Recognition of TadD by an antibody Fv

The surface that this antibody Fv covers on TadD, a Flp pilus assembly protein from Actinoplanes campanulatus, is built from helices and a short loop, with arginines lying among hydrophobic side chains. Every structure and every effect on binding described here comes from computation, with no experiment behind it.

Target sequence: MRFERHGDPSDLEEAIATGRRVVADSPVDHPDRATILANLGCALHSHAELDEAVTVHEQAVRATPPDDPDLAGRLTDLGGAFIARFQLTGARGDLRTAVRVLRKATR

Starting Fv: VH: QVQLQESGPGLVQPSQSLSITCTVSGFSLTSYGVHWVRQSPGKGLEWLGVIYSWGKVVYNAAFISRLSISKDNSKSQVFFKMNSLQTNDTAIYFCVRDATEEDPNPYWGQGTLVTVSA VL: DVLMTQTPLSLPVSLGDQASISCRSSQTLVDYDGDNMLEWYLQKPGQSPKLLIYKASNRLSGVPDRFSGSGSGTDFTLKISRVEAADLGVYYCFQDQHNPETFGGGTKLEIK

In silico complex, binder last:
């Protein structure tokens, strides 16, 4: 049995397009909204859509209850997106925010 | 006690390179970044760039083609090199220890005057 | 680049007067956490700039309470309630939210 690998750039672009539609169509109180947003944020980050990745990861964190075991991972992903944008742009604000968010993740 | 001291050539001819050494004490270059700022009569204060504690350098885009910042952590020294100086590069050059959330007060060197004269 | 516009460029006062200095940025200085990343410095002749105010309104330890900073977003003000001789010099606003980090053009506080 052969497994198809999901690393093809066109597969990533299709995943992003699907994720955007699912987010747009889902109600704000959808029980899986935080997971949908987190998965979209990771795909956007991998595709170097860093402004949108930051926005979507921020939404995933806001959609995650404070006692959710996934919150630390979502804060880590958000911090990673801020670091990536800092490395591209040099904006001190992104570095500062990444440090604050990653500190929250370790709590 | 935190101190920074710039050491530069004073006088430079046009088209030559400028080298300034910032010697620091009272903190480690592995713990704090160092910024470079200059002050000229015509343009006031200009931020030139920063070297972070882990070695990342961020430049002001206006200077990136002719500016290099590096350091030697074991010597507690930060090095500033700028090529192709012109008379409008005449300024006082400062090194500045980065501020942090826990310590919001940046520490400035006294500055070193660099005059670019034909 | 974020342009930092200070007004006035020169502010003649008598000792004991109130002074007010404005700084306007061409982009918002609000960070992710809602803090305004704007600083005020004083430079006296022959000296390096000294920080007075950080995050728009926080006085650095040791700065007299006659100094107060206010404003948000793109519009900021430094007020000095009773000017003393030690307060004379050039005031600069500064932002480090955006690359490059940028200073205002300065406001010279001087005796009439």
């Amino acid at each position: 049995m052969r497994f198809e690998r999901h690393g093809d750039p066109s597969d990533l672009e299709e995943a992003i397009a699907t994720g955007r539609r699912v987010v747009a169509d889902s109600p704000v109180d959808h029980p899986d909204r935080a997971t949908i947003l987190a998965n979209l944020g990771c795909a956007l980050h991998s595709h170097a859509e860093l402004d949108e990745a930051v926005t979507v990861h921020e939404q995933a964190v806001r959609a995650t209850p404070p006692d959710d075991p996934d919150l630390a991972g979502r804060l880590t992903d958000l911090g990673g997106a801020f670091i990536a944008r800092f490395q591209l742009t040099g904006a001190r604000g992104d570095l500062r925010t990444a440090v604050r968010v990653l500190r929250k993740a370790t709590r | 006690q935190v101190q920074l001291q710039e050491s530069g050539p004073g006088l430079v001819q046009p088209s030559q390179s400028l080298s300034i050494t910032c010697t620091v004490s009272g903190f480690s270059l592995t713990s704090y970044g160092v910024h470079w700022v200059r002050q000229s009569p015509g343009k006031g204060l200009e931020w030139l760039g920063v070297i972070y504690s882990w070695g990342k350098v961020v430049y002001n885009a206006a200077f990136i083609s002719r500016l290099s910042i590096s350091k030697d952590n074991s010597k507690s020294q930060v090095f500033f090199k700028m090529n192709s100086l012109q008379t409008n590069d005449t300024a006082i050059y400062f090194c500045v220890r980065d501020a942090t959330e826990e310590d919001p007060n940046p520490y400035w060197g006294q500055g070193t005057l660099v005059t670019v004269s034909a | 680049d974020v342009l930092m516009t200070q007004t006035p460029l020169s502010l003649p006062v008598s000792l004991g007067d109130q002074a007010s200095i404005s700084c306007r940025s061409s982009q918002t200085l609000v960070d992710y956490d809602g803090d305004n990343m704007l600083e005020w410095y004083l430079q006296k002749p022959g000296q390096s700039p000294k920080l007075l105010i950080y995050k728009a309104s926080n006085r650095l330890s040791g700065v007299p309470d006659r100094f107060s900073g206010s404003g948000s977003g793109t519009d900021f003000t430094l007020k000095i309630s009773r000017v003393e001789a030690a307060d004379l010099g050039v005031y600069y606003c500064f932002q480090d939210q955006h690359n490059p980090e940028t200073f205002g053009g300065g406001t010279k506080l001087e005796i009439k």

Antibody residues are marked HC (heavy chain) or LC (light chain) and numbered sequentially along each chain; unmarked residues belong to the target. Each step is compared with the parent sequence, the best design up to that point.

The first step, HC E102L, replaces a CDR-H3 glutamate that forms a salt bridge with Arg103. Predicted affinity is essentially unchanged, and the parent sequence stays. The leucine finds no lasting contact, which suggests that this ion pair contributes little.

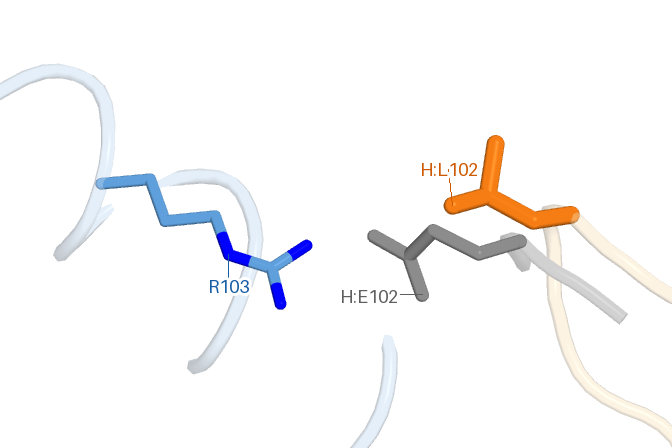
HC E102L beside target Arg103, with the old side chain in gray, the new one in orange and the target in blue. These views use one predicted model apiece and draw its polar contacts as dashes; some don't hold up in repeat predictions, and the text doesn't count them.

In CDR-H2, HC Tyr52 rests against Phe86, Arg92 and Leu95. With the substitution HC Y52D, the modelled interface deteriorates sharply. The variant cannot be placed on the target with confidence, so its contacts are unknown, but a small carboxylate is probably a poor replacement for a ring that covers hydrophobic side chains.

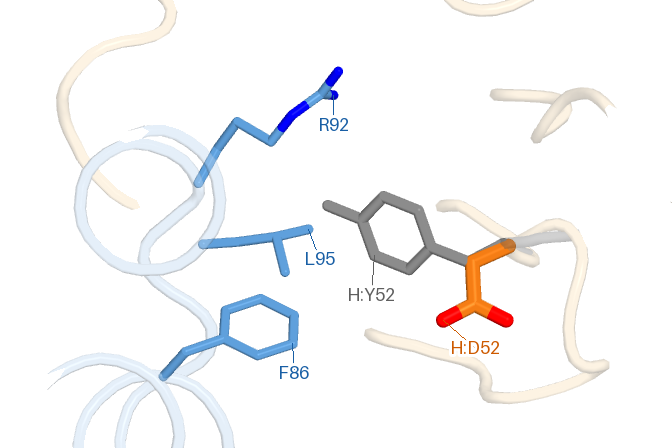
HC Y52D laid onto the earlier design's pose, with target Phe86, Arg92 and Leu95.

LC M37D changes a CDR-L1 methionine that lies against Arg96. Predicted affinity increases, and the variant becomes the parent sequence. The aspartate forms a salt bridge with Arg96; elsewhere, HC Lys56 comes to rest on Phe86 and LC Gln97 loses its hydrogen bond to Arg96. A polar side chain plausibly suits this charged neighbour better than methionine does.

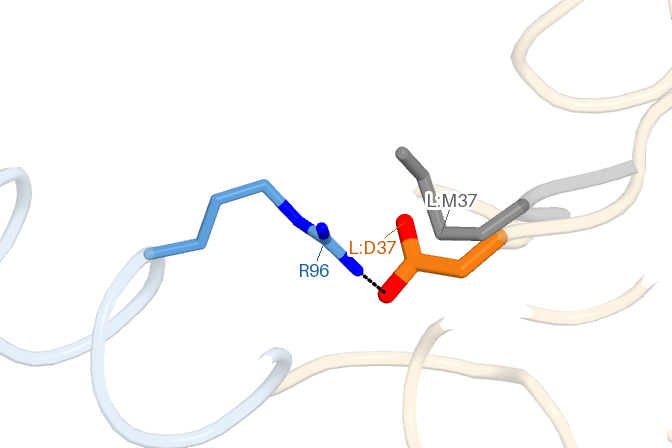
LC M37D beside target Arg96.

LC Asp35, in the same loop, only grazes Arg100. On substitution to proline, LC D35P, the modelled interface deteriorates, and the change is dropped. Proline is just as distant from Arg100, but contacts shift elsewhere. Although LC Asp96 and LC Gln97 gain some, HC Tyr52 leaves Leu95, HC Val58 leaves Phe86, and HC Glu101 loses its salt bridge with Arg100. Proline's constrained backbone may alter the loop and the way the Fv sits.

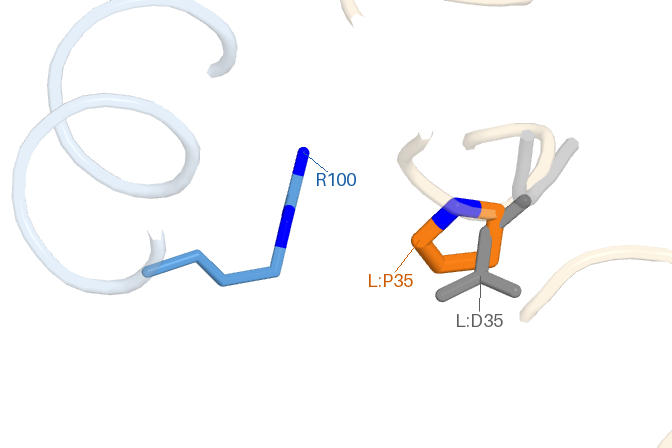
LC D35P near target Arg100.

LC D37Q puts a neutral amide in place of the aspartate paired with Arg96. Predicted affinity holds about level, so the aspartate remains. Glutamine lies against Arg96 without a salt bridge, implying that polarity may matter more here than a full negative charge.

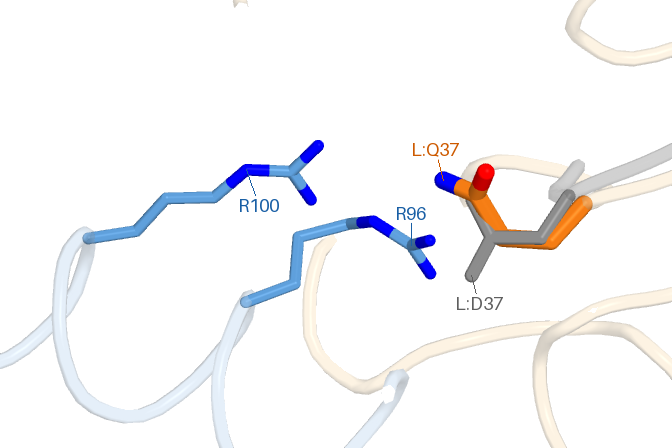
LC D37Q with target Arg96 and Arg100.

HC A99G removes the methyl group from a CDR-H3 alanine that, in the current parent sequence, has only marginal contact with Arg92. The modelled interface is neither better nor worse, and alanine is retained. Glycine makes a backbone hydrogen bond to Arg92, a gain perhaps offset by greater loop flexibility.

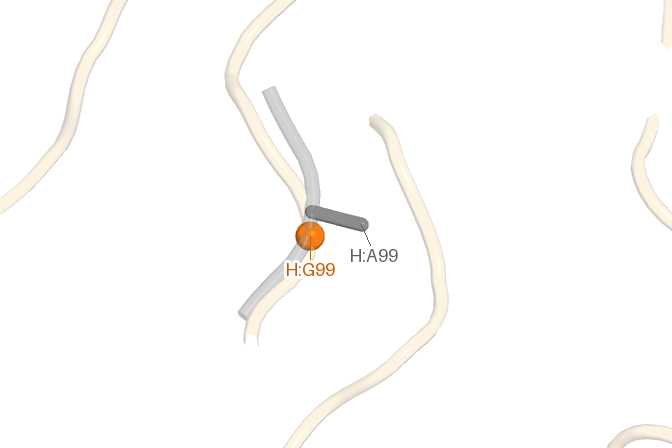
HC A99G, with no target residue close enough to be drawn.

In CDR-L3, LC Gln97 shares a main-chain hydrogen bond with Gly93. The substitution LC Q97I decreases predicted affinity and is discarded. Isoleucine preserves that bond and adds packing against Gly93, so the contacts do not explain the loss.

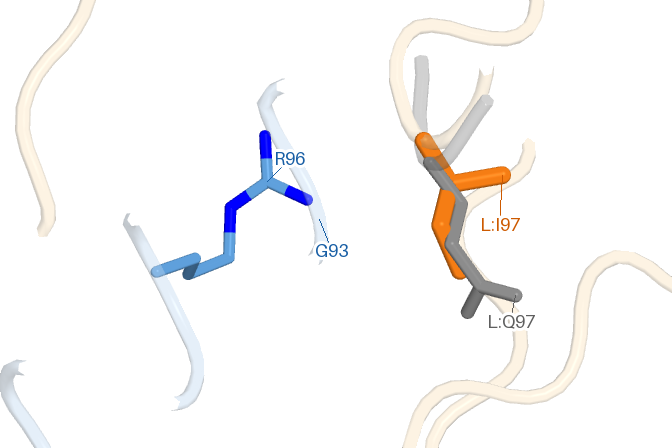
LC Q97I with target Gly93 and Arg96.

The next step combines HC Y52F, at the tyrosine now touching Phe86 and Leu95, with LC D37E, at the aspartate paired with Arg96. Together they make the modelled interface deteriorate, and neither is kept. Phenylalanine contacts Phe86, Arg92 and Leu95, while glutamate forms salt bridges with both Arg96 and Arg100. LC Gln97 exchanges its main-chain bond with Gly93 for a hydrogen bond to Arg96. This step alone cannot assign the loss to either substitution.

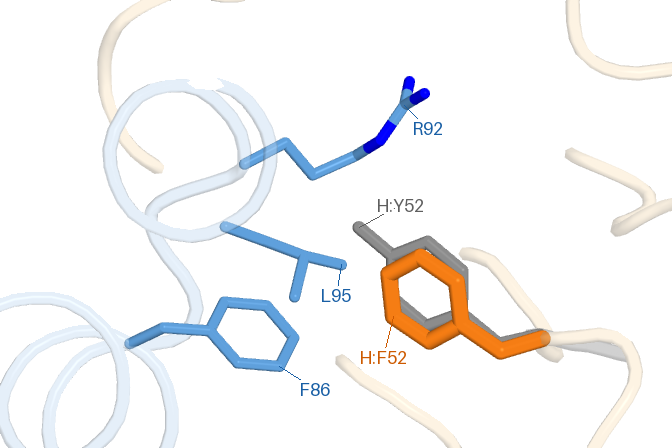
HC Y52F with target Phe86, Arg92 and Leu95.

HC Y52H offers Phe86 and Leu95 an imidazole in place of the tyrosine ring. Predicted affinity decreases steeply, and tyrosine stays. No reliable binding arrangement emerges; histidine may be too small and polar for this patch.

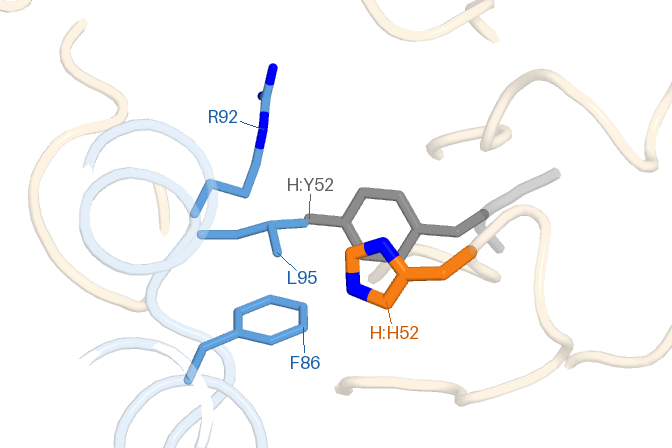
HC Y52H with target Phe86, Arg92 and Leu95.

HC Y52D is then tried in the parent sequence that carries LC Asp37, again removing the ring from Phe86 and Leu95. Once more the modelled interface deteriorates severely, and the variant is set aside. The aspartate holds no consistent contact, and HC Trp54 also loses Leu95. New contacts from HC Val50 to Arg92 and from LC Asp96 to Arg96 apparently cannot make up for the uncovered hydrophobic surface.

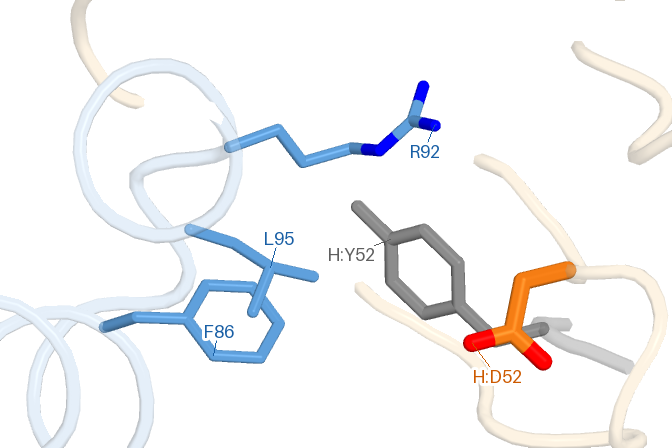
HC Y52D with target Phe86, Arg92 and Leu95.

LC D37E, now on its own, lengthens the acidic partner of Arg96 by one methylene. There is no appreciable change in predicted affinity, and the parent sequence stands. Glutamate pairs with both Arg96 and Arg100, yet the added ion pair brings no evident benefit. This result points to HC Y52F as the likely cause of the earlier loss from the double substitution, although the contacts do not show why the hydroxyl should matter.

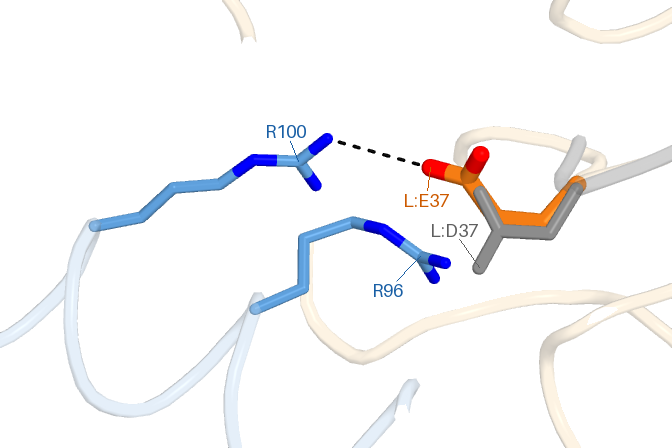
LC D37E with target Arg96 and Arg100.

LC Y32F and LC H98G are made together. The tyrosine, in CDR-L1, lies among Glu58, Leu78, Phe82, Thr97 and Val101, whereas the histidine, in CDR-L3, scarcely reaches Ala91. The modelled interface improves, and both pass into the parent sequence. Phenylalanine gives up Phe82 but gains packing and a backbone hydrogen bond with Arg62, while glycine only brushes Ala91 and Arg92. HC Glu102 regains its salt bridge with Arg103, and LC Asp96 its backbone bond to Arg96. The less polar ring may sit better, or glycine may ease its loop; the two effects cannot be separated.

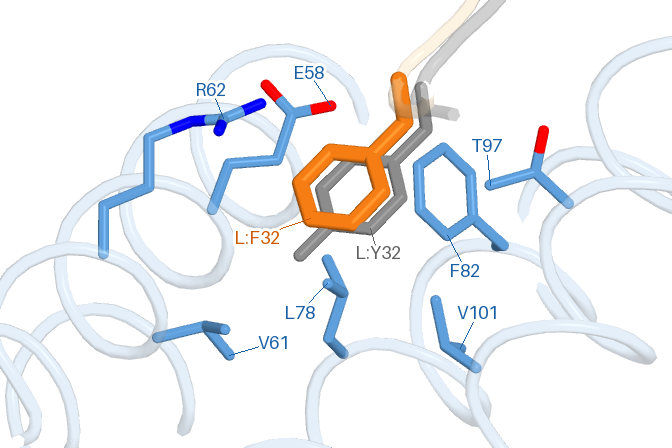
LC Y32F among target Glu58, Val61, Arg62, Leu78, Phe82, Thr97 and Val101.

Another step pairs HC Y52E, at the ring now contacting Phe86, Arg92 and Leu95, with LC F32M, at the ring lying between Arg62, Leu78 and their neighbours. Predicted affinity decreases, so both rings are retained. The glutamate forms a salt bridge with Arg92, as does LC Glu101, but leaves Phe86 and Leu95. Methionine reaches Phe82 and loses Arg62, and the HC Glu102 salt bridge disappears. Lost packing at HC position 52 would fit the other results there, but either substitution could contribute.

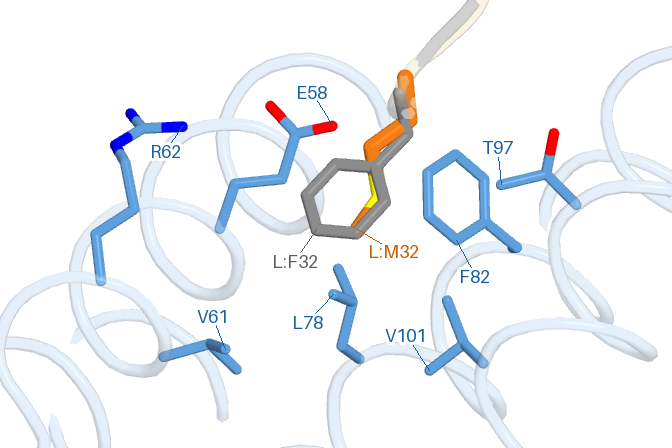
LC F32M among target Glu58, Val61, Arg62, Leu78, Phe82, Thr97 and Val101.

LC Asp33, in CDR-L1, forms salt bridges with Arg100 and Lys104. With LC D33G the modelled interface deteriorates, and the aspartate stays. Glycine makes no persistent contact, so the likely cost is that both ion pairs go with nothing to replace them.

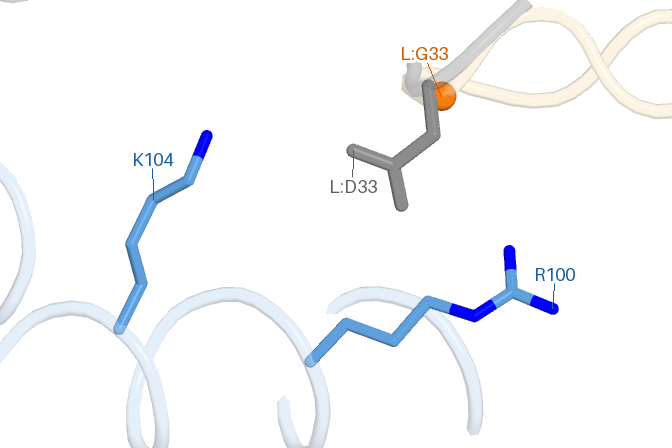
LC D33G with target Arg100 and Lys104.

LC D33F exchanges the same partner of Arg100 and Lys104 for an aromatic ring. Here predicted affinity increases, and the substitution is kept. Phenylalanine lies against Thr97, Arg100 and Val101, while the adjacent LC Phe32 trades Thr97 for Val61. HC His35 gains a hydrogen bond to Arg92, though HC Tyr52 loses that arginine and HC Glu101 loses Arg100. Covering the helix surface, perhaps including the aliphatic stem of Arg100, seems to be worth more than the ion pairs surrendered.

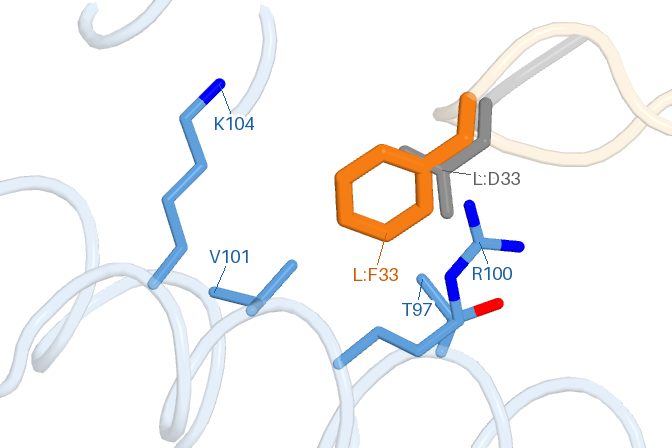
LC D33F with target Thr97, Arg100, Val101 and Lys104.

This variant is the best design overall. It carries LC Y32F, D33F, M37D and H98G with an unchanged HC, and its confidently modelled interface is greatly improved over the starting one.

Final Fv: VH: QVQLQESGPGLVQPSQSLSITCTVSGFSLTSYGVHWVRQSPGKGLEWLGVIYSWGKVVYNAAFISRLSISKDNSKSQVFFKMNSLQTNDTAIYFCVRDATEEDPNPYWGQGTLVTVSA VL: DVLMTQTPLSLPVSLGDQASISCRSSQTLVDFFGDNDLEWYLQKPGQSPKLLIYKASNRLSGVPDRFSGSGSGTDFTLKISRVEAADLGVYYCFQDQGNPETFGGGTKLEIK

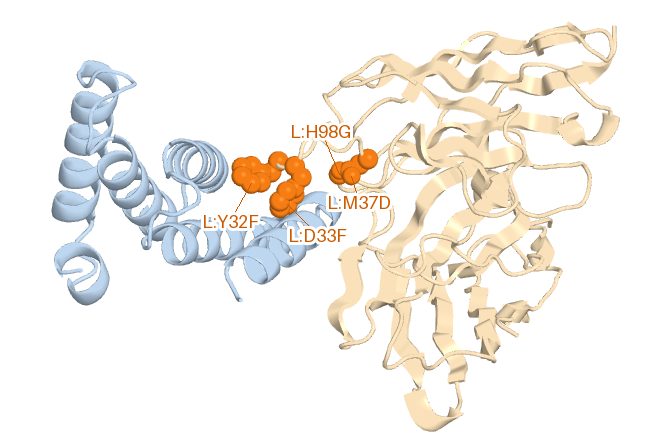
The whole final complex, with the target in pale blue, the Fv in pale orange and the side chains that differ from the start as orange spheres.

For this target, the predictions favor aromatic cover at two sites with polar contacts between them. At one site, HC Tyr52 covers Phe86 and Leu95, supported by HC Trp54 and HC Val58. At the other, phenylalanines at LC positions 32 and 33 span Val61, Arg62, Leu78, Thr97 and Val101, though the benefit at position 32 is seen only together with LC Gly98. Arg96 is best met by a polar residue at LC position 37, where aspartate, glutamate and glutamine fare alike. Acidic residues left in place also pair with the arginines: HC Asp98 with Arg92, LC Asp96 with Arg96, and LC Asp31 and LC Asp35 with Arg100.

The predictions disfavor replacing HC Tyr52, above all with aspartate or histidine, and they argue against glycine at LC position 33, proline at LC position 35 and isoleucine at LC position 97. Despite its many arginines, this surface is not predicted to reward every added salt bridge, particularly one gained at the expense of hydrophobic packing.